# Side-chain changes in a minibinder against a winged helix-turn-helix regulator

The target is a winged helix-turn-helix transcriptional regulator from an Acidobacteriota bacterium.

Target sequence: MVDRYIERVFMALSDETRRGILVLLEGKERAVGEIVANFHLSQPTISRHLSVLREANLVRDERQGQRVIYRLNGDMLSHSMRDFFGKFQQCREEFREKENAESEEAPAESPGPWARNGAENAGSRPAMVAASAG

Starting binder sequence: SSAERKRLEREAFAEVLRDAPEEVRDYFRRLAEEQPELYAAIANGFVGIVIVIDGLEEPVPLEEIRRRLRRFFRRERRLLRRLARASQ

A model of the two together, with the target as the first chain:
Amino acid sequence: MVDRYIERVFMALSDETRRGILVLLEGKERAVGEIVANFHLSQPTISRHLSVLREANLVRDERQGQRVIYRLNGDMLSHSMRDFFGKFQQCREEFREKENAESEEAPAESPGPWARNGAENAGSRPAMVAASAG
Amino acid sequence: SSAERKRLEREAFAEVLRDAPEEVRDYFRRLAEEQPELYAAIANGFVGIVIVIDGLEEPVPLEEIRRRLRRFFRRERRLLRRLARASQ
């Protein structure tokens, strides 16, 4: 089950322009004009994308004099990813609370979010392609 | 077009899912049946996640998207630790 807030995050990330804006903001905050200069789109169009990102809490804006500065909201992206991956792992283990020391085919799984249980796999793991947990 | 690109992204996501564990495949199969618009958003959103996390410049070739999605799912645990640390 995916709640409304997580849905909004995925919708925001489904558009290539909005993804490009987020990549541009990694590591550096920018004024709207700087963002616009990196795309061949009008300022109103970019501002609409920024509003969608802001509504999803993926970015924050601050006024700095006459300029509005945008930056990533890193806490929100991390939170959304953790919640979503928890749903993938609930049948095997979640990512930190329970664990089983061994290489069980279960938890740690070395490997991926869809890993069967945890560790897994005995020596196999990971990978889905590996079918280690089959 | 943008709509065609989104469809191709969803096909790439579905292809990667075929190699996923049964529980993951079952989850997305049910989602696609019960809430197809939400499934589409999530599939395109996962492509967006790997593009953003890896800092890729669009347009990204679909073969690269498939490769990144496979790698992301294999390494999700490492990525989750990094993301969890950032949330503290």

All structures and mutational effects described here come from computation, and none was measured in the laboratory.

1. F28Y+E58Y is predicted to destabilize the complex severely, and the starting design remains the parent. Phe28, in the binder's second helix, has no stable contact with the target. Glu58, in a binder loop, forms a salt bridge with target Arg19 and lies close to the like-charged Glu16. Tyrosine would remove that repulsion but also the salt bridge, which may be the greater loss. The variant cannot be placed reliably on the target, and the effects of its two mutations cannot be separated.

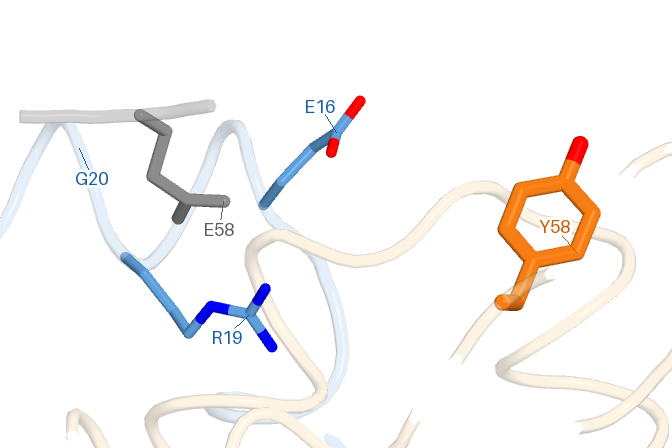
E58Y overlaid on the parent's pose near target Glu16, Arg19 and Gly20, with the old side chain gray, the new one orange and target residues blue. In every panel, a dashed line is a polar contact in that particular model; the text goes by what most predictions agree on, which may be fewer bonds.

2. With E9I+Y27R, predicted affinity is far lower, and the variant is discarded. Glu9, in the binder's first helix, also forms a salt bridge with target Arg19, which isoleucine cannot maintain. Tyr27, in the second helix, only grazes target Val2, and arginine replaces its ring with a flexible, charged chain. No dependable binding pose emerges, and either mutation could be responsible.

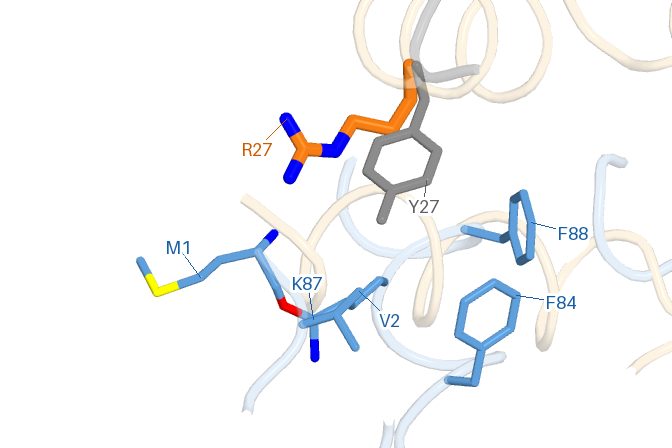
Y27R overlaid on the parent's pose, with target Met1, Val2, Phe84, Lys87 and Phe88.

3. E9K alone is predicted to be very harmful and is not kept. The mutation puts a positive charge where binder Glu9 pairs with target Arg19, and the model no longer settles on a pose. Turning an attraction into a repulsion is the likely cause. Since the isoleucine variant also loses this salt bridge, both results are consistent with a need for an acidic residue here.

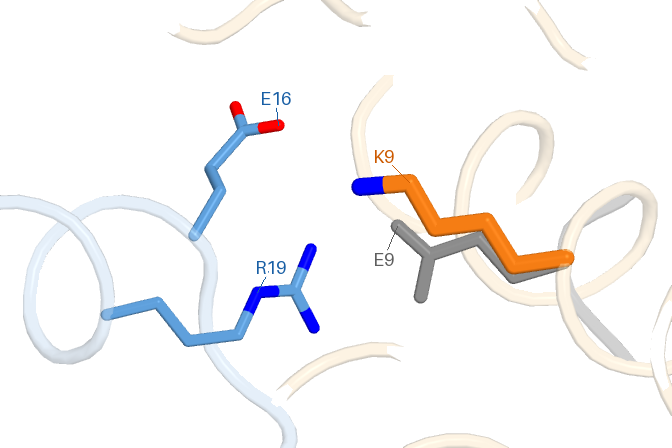
E9K overlaid on the parent's pose beside target Glu16 and Arg19.

4. A41S+E76D is predicted to stabilize the complex greatly and becomes the parent. In the binder's third helix, Ala41 rests against target Met11, whereas Ser41 lightly touches Phe10, Met11 and Ser14. Serine remains small but adds a hydroxyl capable of hydrogen bonding. In the fourth helix, Glu76 contacts target Phe85 and Pro113, and the shorter Asp76 retains only Phe85. The binder shifts, bringing its Tyr27 against target Phe84. This new aromatic contact may contribute, but the local changes do not readily explain so large a gain, and neither mutation can be credited alone.

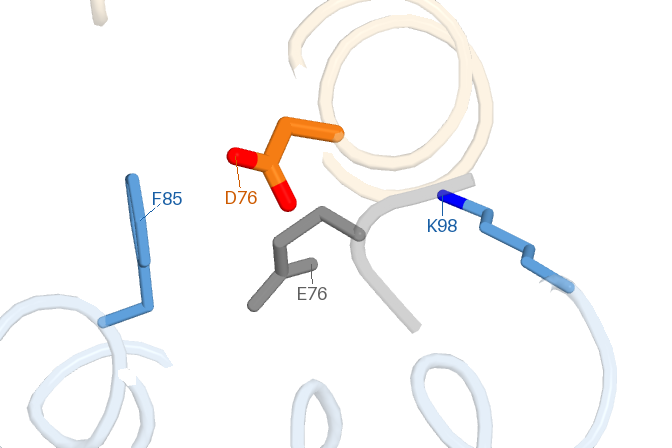
E76D near target Phe85 and Lys98, with the previous binder overlaid on the new pose.

5. Predicted affinity is lower for I53M+R77Y, so the parent stands. Ile53, in the binder's third helix, brushes target Leu77, Gly112, Pro113 and Trp114, while methionine brushes only Trp114. Binder position 77, in the fourth helix, makes no lasting contact as either arginine or tyrosine. The pose moves, separating binder Tyr27 from target Phe84, binder Ile49 from Leu13 and binder Asp76 from Phe85. The decline may reflect this lost packing, for which the new side chains offer nothing in return.

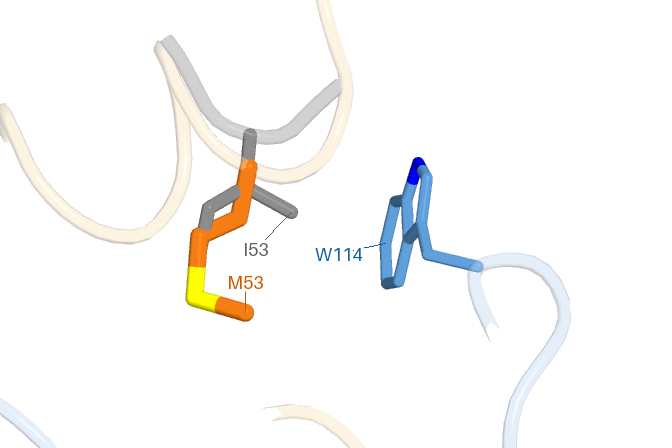
I53M beside target Trp114, with the parent overlaid on the variant's pose.

6. I53M+R81A+R85E is predicted to be harmless but no improvement, and it is not adopted. Binder Met53 again just reaches target Trp114. In the binder's fourth helix, two arginines without stable contacts give way to residues that do engage: Ala81 meets target Phe95, and Glu85 forms a salt bridge with target Arg96. As the pose adjusts, binder Glu23 gains contact with target Gln90, while binder Asp76 leaves Phe85. Gains and losses may cancel, so a new salt bridge does not by itself guarantee a better prediction.

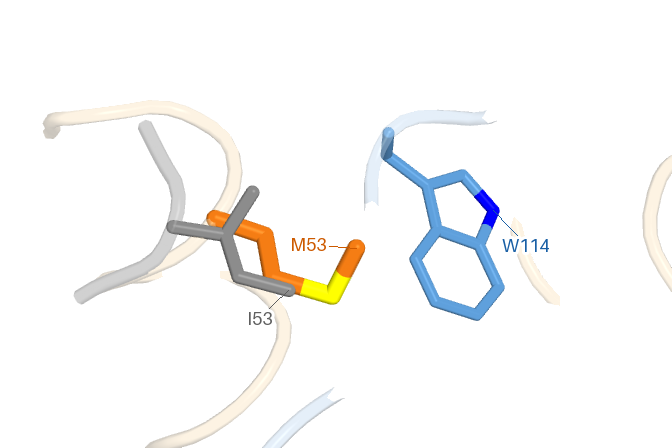
I53M and target Trp114, with the parent overlaid on this variant's pose.

7. G48A is predicted to destabilize the complex strongly and is rejected. Gly48, in the binder's third helix, makes glancing contact with target Leu13 and Arg19. Alanine presses against Leu13, and the binder adopts a different pose. Although alanine usually favors a helix more than glycine does, this helix probably approaches the target too closely to leave room for even a methyl group.

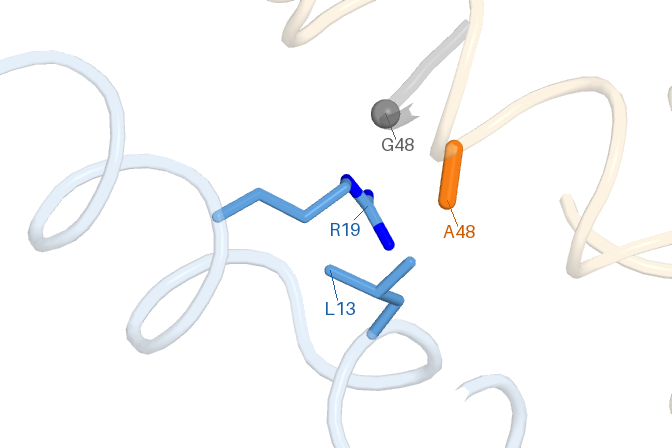
G48A with target Leu13 and Arg19.

8. R85E on its own leaves predicted affinity essentially unchanged, and the parent is retained. The pose shifts, but neither arginine nor glutamate at this fourth-helix position holds a contact with the target. The salt bridge to target Arg96 seen in variant 6 does not recur, suggesting that it depends on the accompanying mutations or on that particular pose.

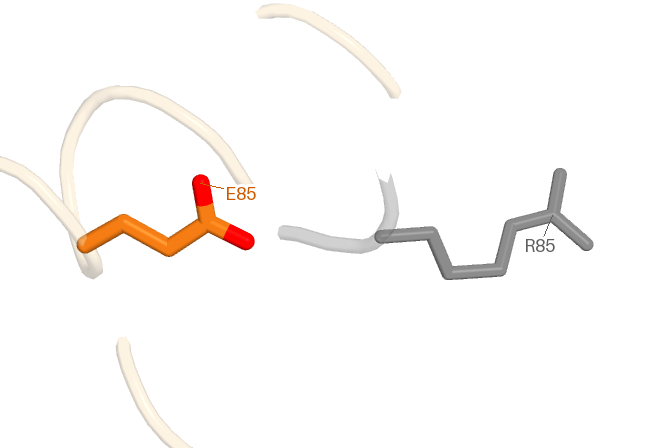
R85E with the parent overlaid on the variant's pose and no target residue near enough to be drawn.

9. R77Y+R81A+R85E is predicted to be helpful, and all three mutations pass into the new parent. None of the replaced fourth-helix arginines has a stable target contact. Tyr77 now lies against target Cys91 and Ala81 against Phe95, while Glu85 remains unengaged. In the shifted pose, binder Leu38 reaches target Val2 and binder Ala84 reaches Arg82, though binder Asp76 loses Phe85. Uncharged side chains plausibly suit the nonpolar Cys91 and Phe95 better than arginines do. Each mutation has already appeared in a variant that brought no gain, however, so the benefit seems to depend on their context.

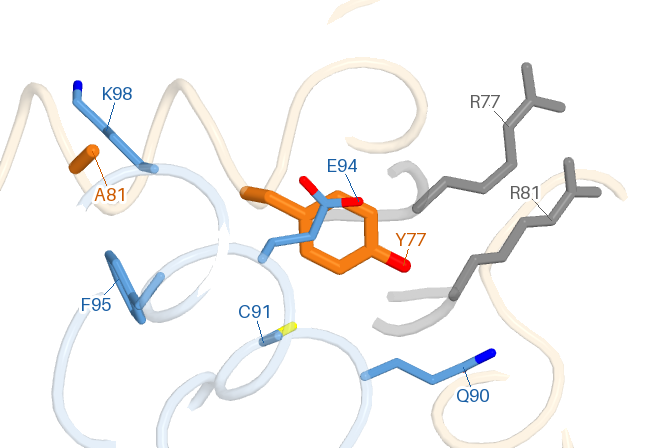
R77Y and R81A near target Gln90, Cys91, Glu94, Phe95 and Lys98, with the previous binder overlaid on the new pose.

10. E22R+F46W gives a much lower predicted affinity and is set aside. Glu22, in the binder's second helix, has a backbone hydrogen bond with target Gln90 that disappears with arginine. Phe46, in the third helix, sits among target Phe10, Phe84 and Phe85, and tryptophan keeps these neighbors while adding Met81. Yet the binder moves, losing the backbone hydrogen bond from its Asn44 to target Arg19, the contact of its Val52 with Leu22 and that of its Phe73 with Phe85. The larger ring may wedge the surfaces apart, although E22R could share the blame.

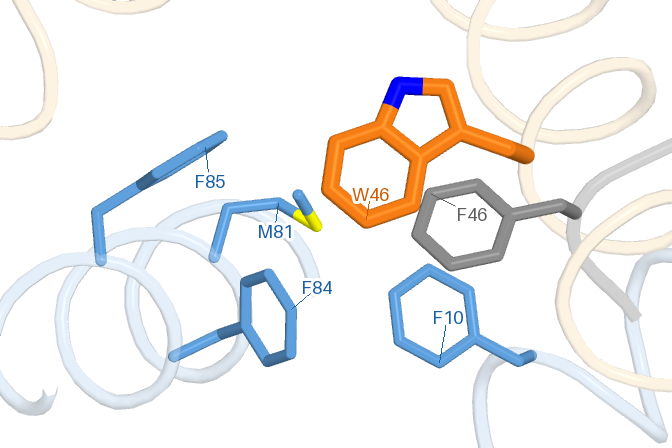
F46W among target Phe10, Met81, Phe84 and Phe85.

11. L31F+G45M+I51D is predicted to be highly damaging, and the parent is unchanged. Leu31, in the binder's second helix, has no persistent target contact. In the third helix, Gly45 skims target Phe10, Leu13 and Ser14, and Ile51 leans on Arg19. Methionine may be too bulky for the glycine's place. Aspartate could in principle pair with Arg19, but it gives up the hydrocarbon surface of isoleucine. With three mutations and no reliable pose, these explanations remain tentative.

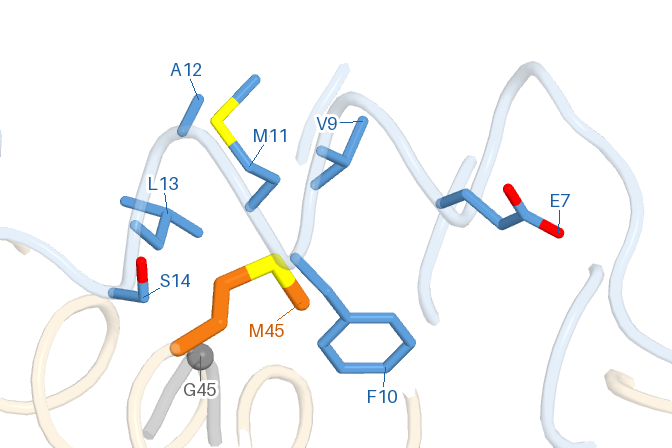
G45M overlaid on the parent's pose, with target Glu7 and the stretch from Val9 to Ser14.

12. Predicted affinity falls sharply with G48E+A86Y, which is also dropped. Ala86, near the end of the binder's fourth helix, has no regular partner on the target, whereas Gly48 lies just against target Leu13 and Arg19. The variant yields no trustworthy pose. A contribution from the tyrosine cannot be excluded, but the result agrees with G48A: position 48 appears to lack space for a side chain, even one whose charge complements Arg19.

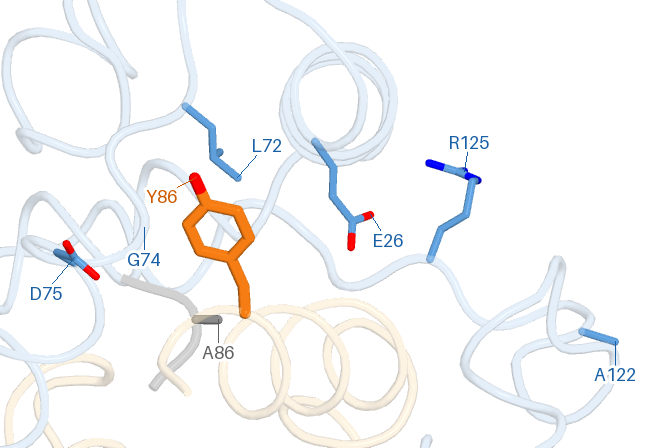
A86Y with target Glu26, Leu72, Gly74, Asp75, Ala122 and Arg125.

13. Y27V is predicted to be harmful and is not carried forward. In the parent, this second-helix tyrosine spans target Val2, Phe84 and Phe88, but valine reaches only Phe88. The pose also shifts, pulling binder Glu23 off target Phe88 and binder Phe73 off Phe85. A broad aromatic ring seems to cover this hydrophobic patch better than a short branched chain does. That reading also fits the arginine in variant 2, although it was not tested alone.

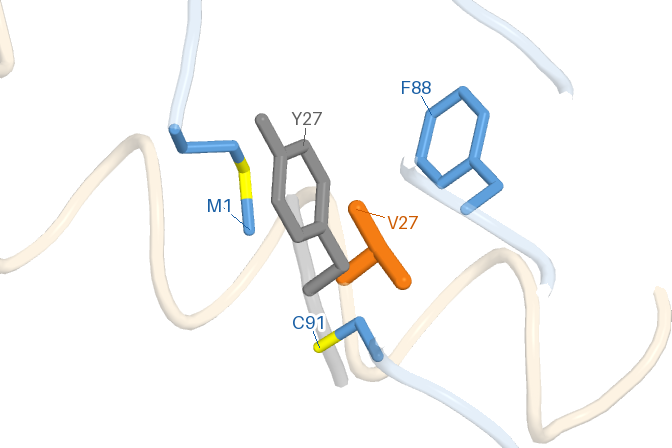
Y27V near target Met1, Phe88 and Cys91, with the parent overlaid on the variant's pose.

14. I42M+N44S+Y77R is predicted to destabilize the complex substantially, leaving the parent in place. Both third-helix mutations preserve the binder's local contacts: Met42 still meets target Phe10, and Ser44 keeps both the contact with Ser14 and the backbone hydrogen bond with Arg19. Restoring arginine at binder position 77 removes the contact with target Cys91, and in the altered pose binder Leu38 leaves Val2. Part of the gain from variant 9 may thus be undone, but these changes do not clearly account for the size of the loss, and a poorer fit at 42 or 44 remains possible.

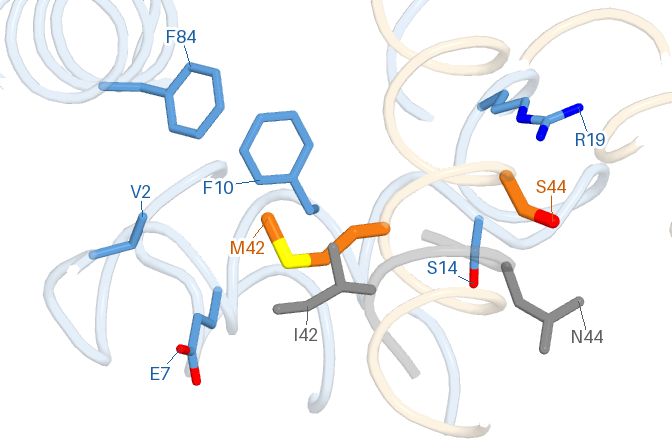
N44S and I42M with target Val2, Glu7, Phe10, Ser14, Arg19 and Phe84.

15. For F46Y, predicted affinity is far below that of the parent, which is kept. Binder Tyr46 touches the same target residues as phenylalanine, namely Phe10, Phe84 and Phe85. Nevertheless, the pose shifts and binder Asn44 loses its backbone hydrogen bond with target Arg19, as it does in the tryptophan variant. Both replacements are larger than phenylalanine and carry a polar group, so this cluster probably favors a closely fitting, wholly nonpolar ring.

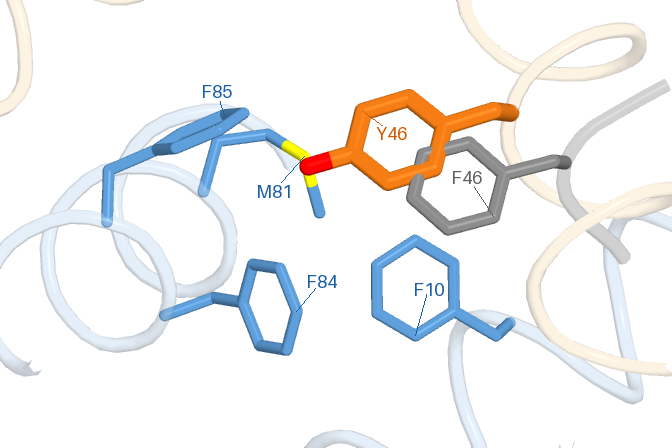
F46Y among target Phe10, Met81, Phe84 and Phe85.

16. A20Q is predicted to stabilize the complex, and the variant takes over as parent. Position 20 lies in the loop between the binder's first two helices, and neither alanine nor glutamine makes a sustained contact with the target. The pose shifts, so an indirect effect through the loop is conceivable, but the contacts do not explain the improvement.

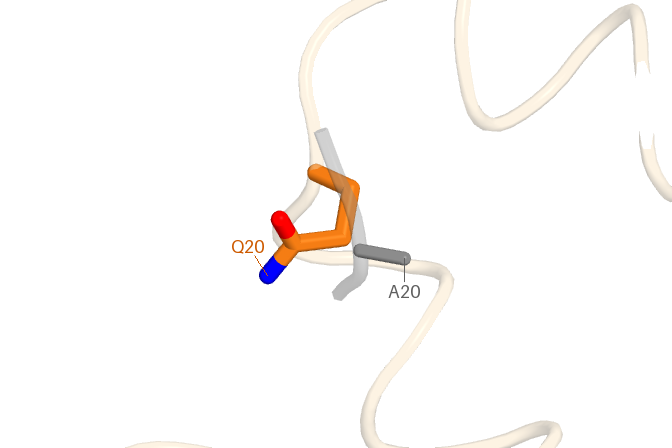
A20Q, with no target residue close enough to be shown.

17. S41K+V52D is predicted to be severely harmful and is not retained. Both positions lie in the binder's third helix. In the parent, Ser41 hydrogen-bonds to the backbone of target Met11, an arrangement the much longer lysine is unlikely to reproduce. Val52 nestles among target Leu13, Arg19, Leu22 and Trp114 and has a backbone hydrogen bond with Trp114. Aspartate would put a charge into this largely hydrophobic site, at a cost that Arg19 may not offset. No credible pose is found, and either mutation might suffice to explain that.

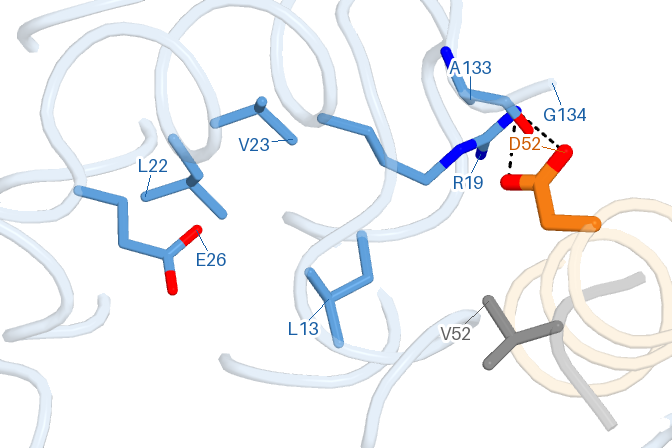
V52D with target Leu13, Arg19, Leu22, Val23, Glu26, Ala133 and Gly134.

The best design overall is variant 16, which carries A20Q+A41S+E76D+R77Y+R81A+R85E. Its interface is modelled with confidence, and its predicted affinity is far higher than that of the starting design.

Final binder sequence: SSAERKRLEREAFAEVLRDQPEEVRDYFRRLAEEQPELYASIANGFVGIVIVIDGLEEPVPLEEIRRRLRRFFRRDYRLLARLAEASQ

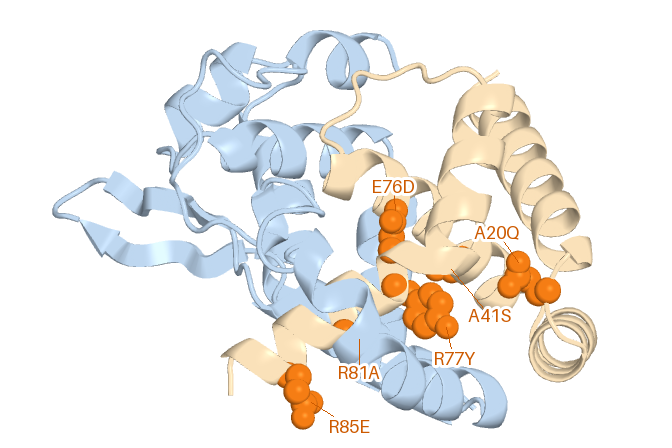
The final complex, with the target pale blue, the binder pale orange and the side chains that differ from the starting design as orange spheres.

Against this target, the predictions favor a closely fitting hydrophobic center supplied by the binder's third helix. Phe46 sits among target Phe10, Phe84 and Phe85, while Ile42, Ile49 and Val52 together cover target Phe10, Leu13, Leu22 and Met81. Glycine is preferred at binder position 48 and possibly at 45. A small serine at 41 can bond to the target's Met11 backbone, and binder Asn44 makes a backbone hydrogen bond with target Arg19. That arginine also takes salt bridges from binder Glu9 and Glu58, with the evidence for an acidic residue clearest at position 9.

Around this center, the predictions favor an aromatic residue at binder position 27, against target Phe84 and Phe88. In the fourth helix, binder Phe72 and Phe73 cover target Phe85, and Tyr77 and Ala81 together extend the packing to Cys91 and Phe95. Binder Glu85 pairs with target Arg82 in the final model, but that mutation is neutral alone. The changes to avoid are a positive charge at binder position 9, any added bulk at 48, a larger or more polar ring at 46 and a short side chain at 27. Charges at 51 and 52 and long side chains at 41 and 45 also appear unfavorable, although they were examined only in combination.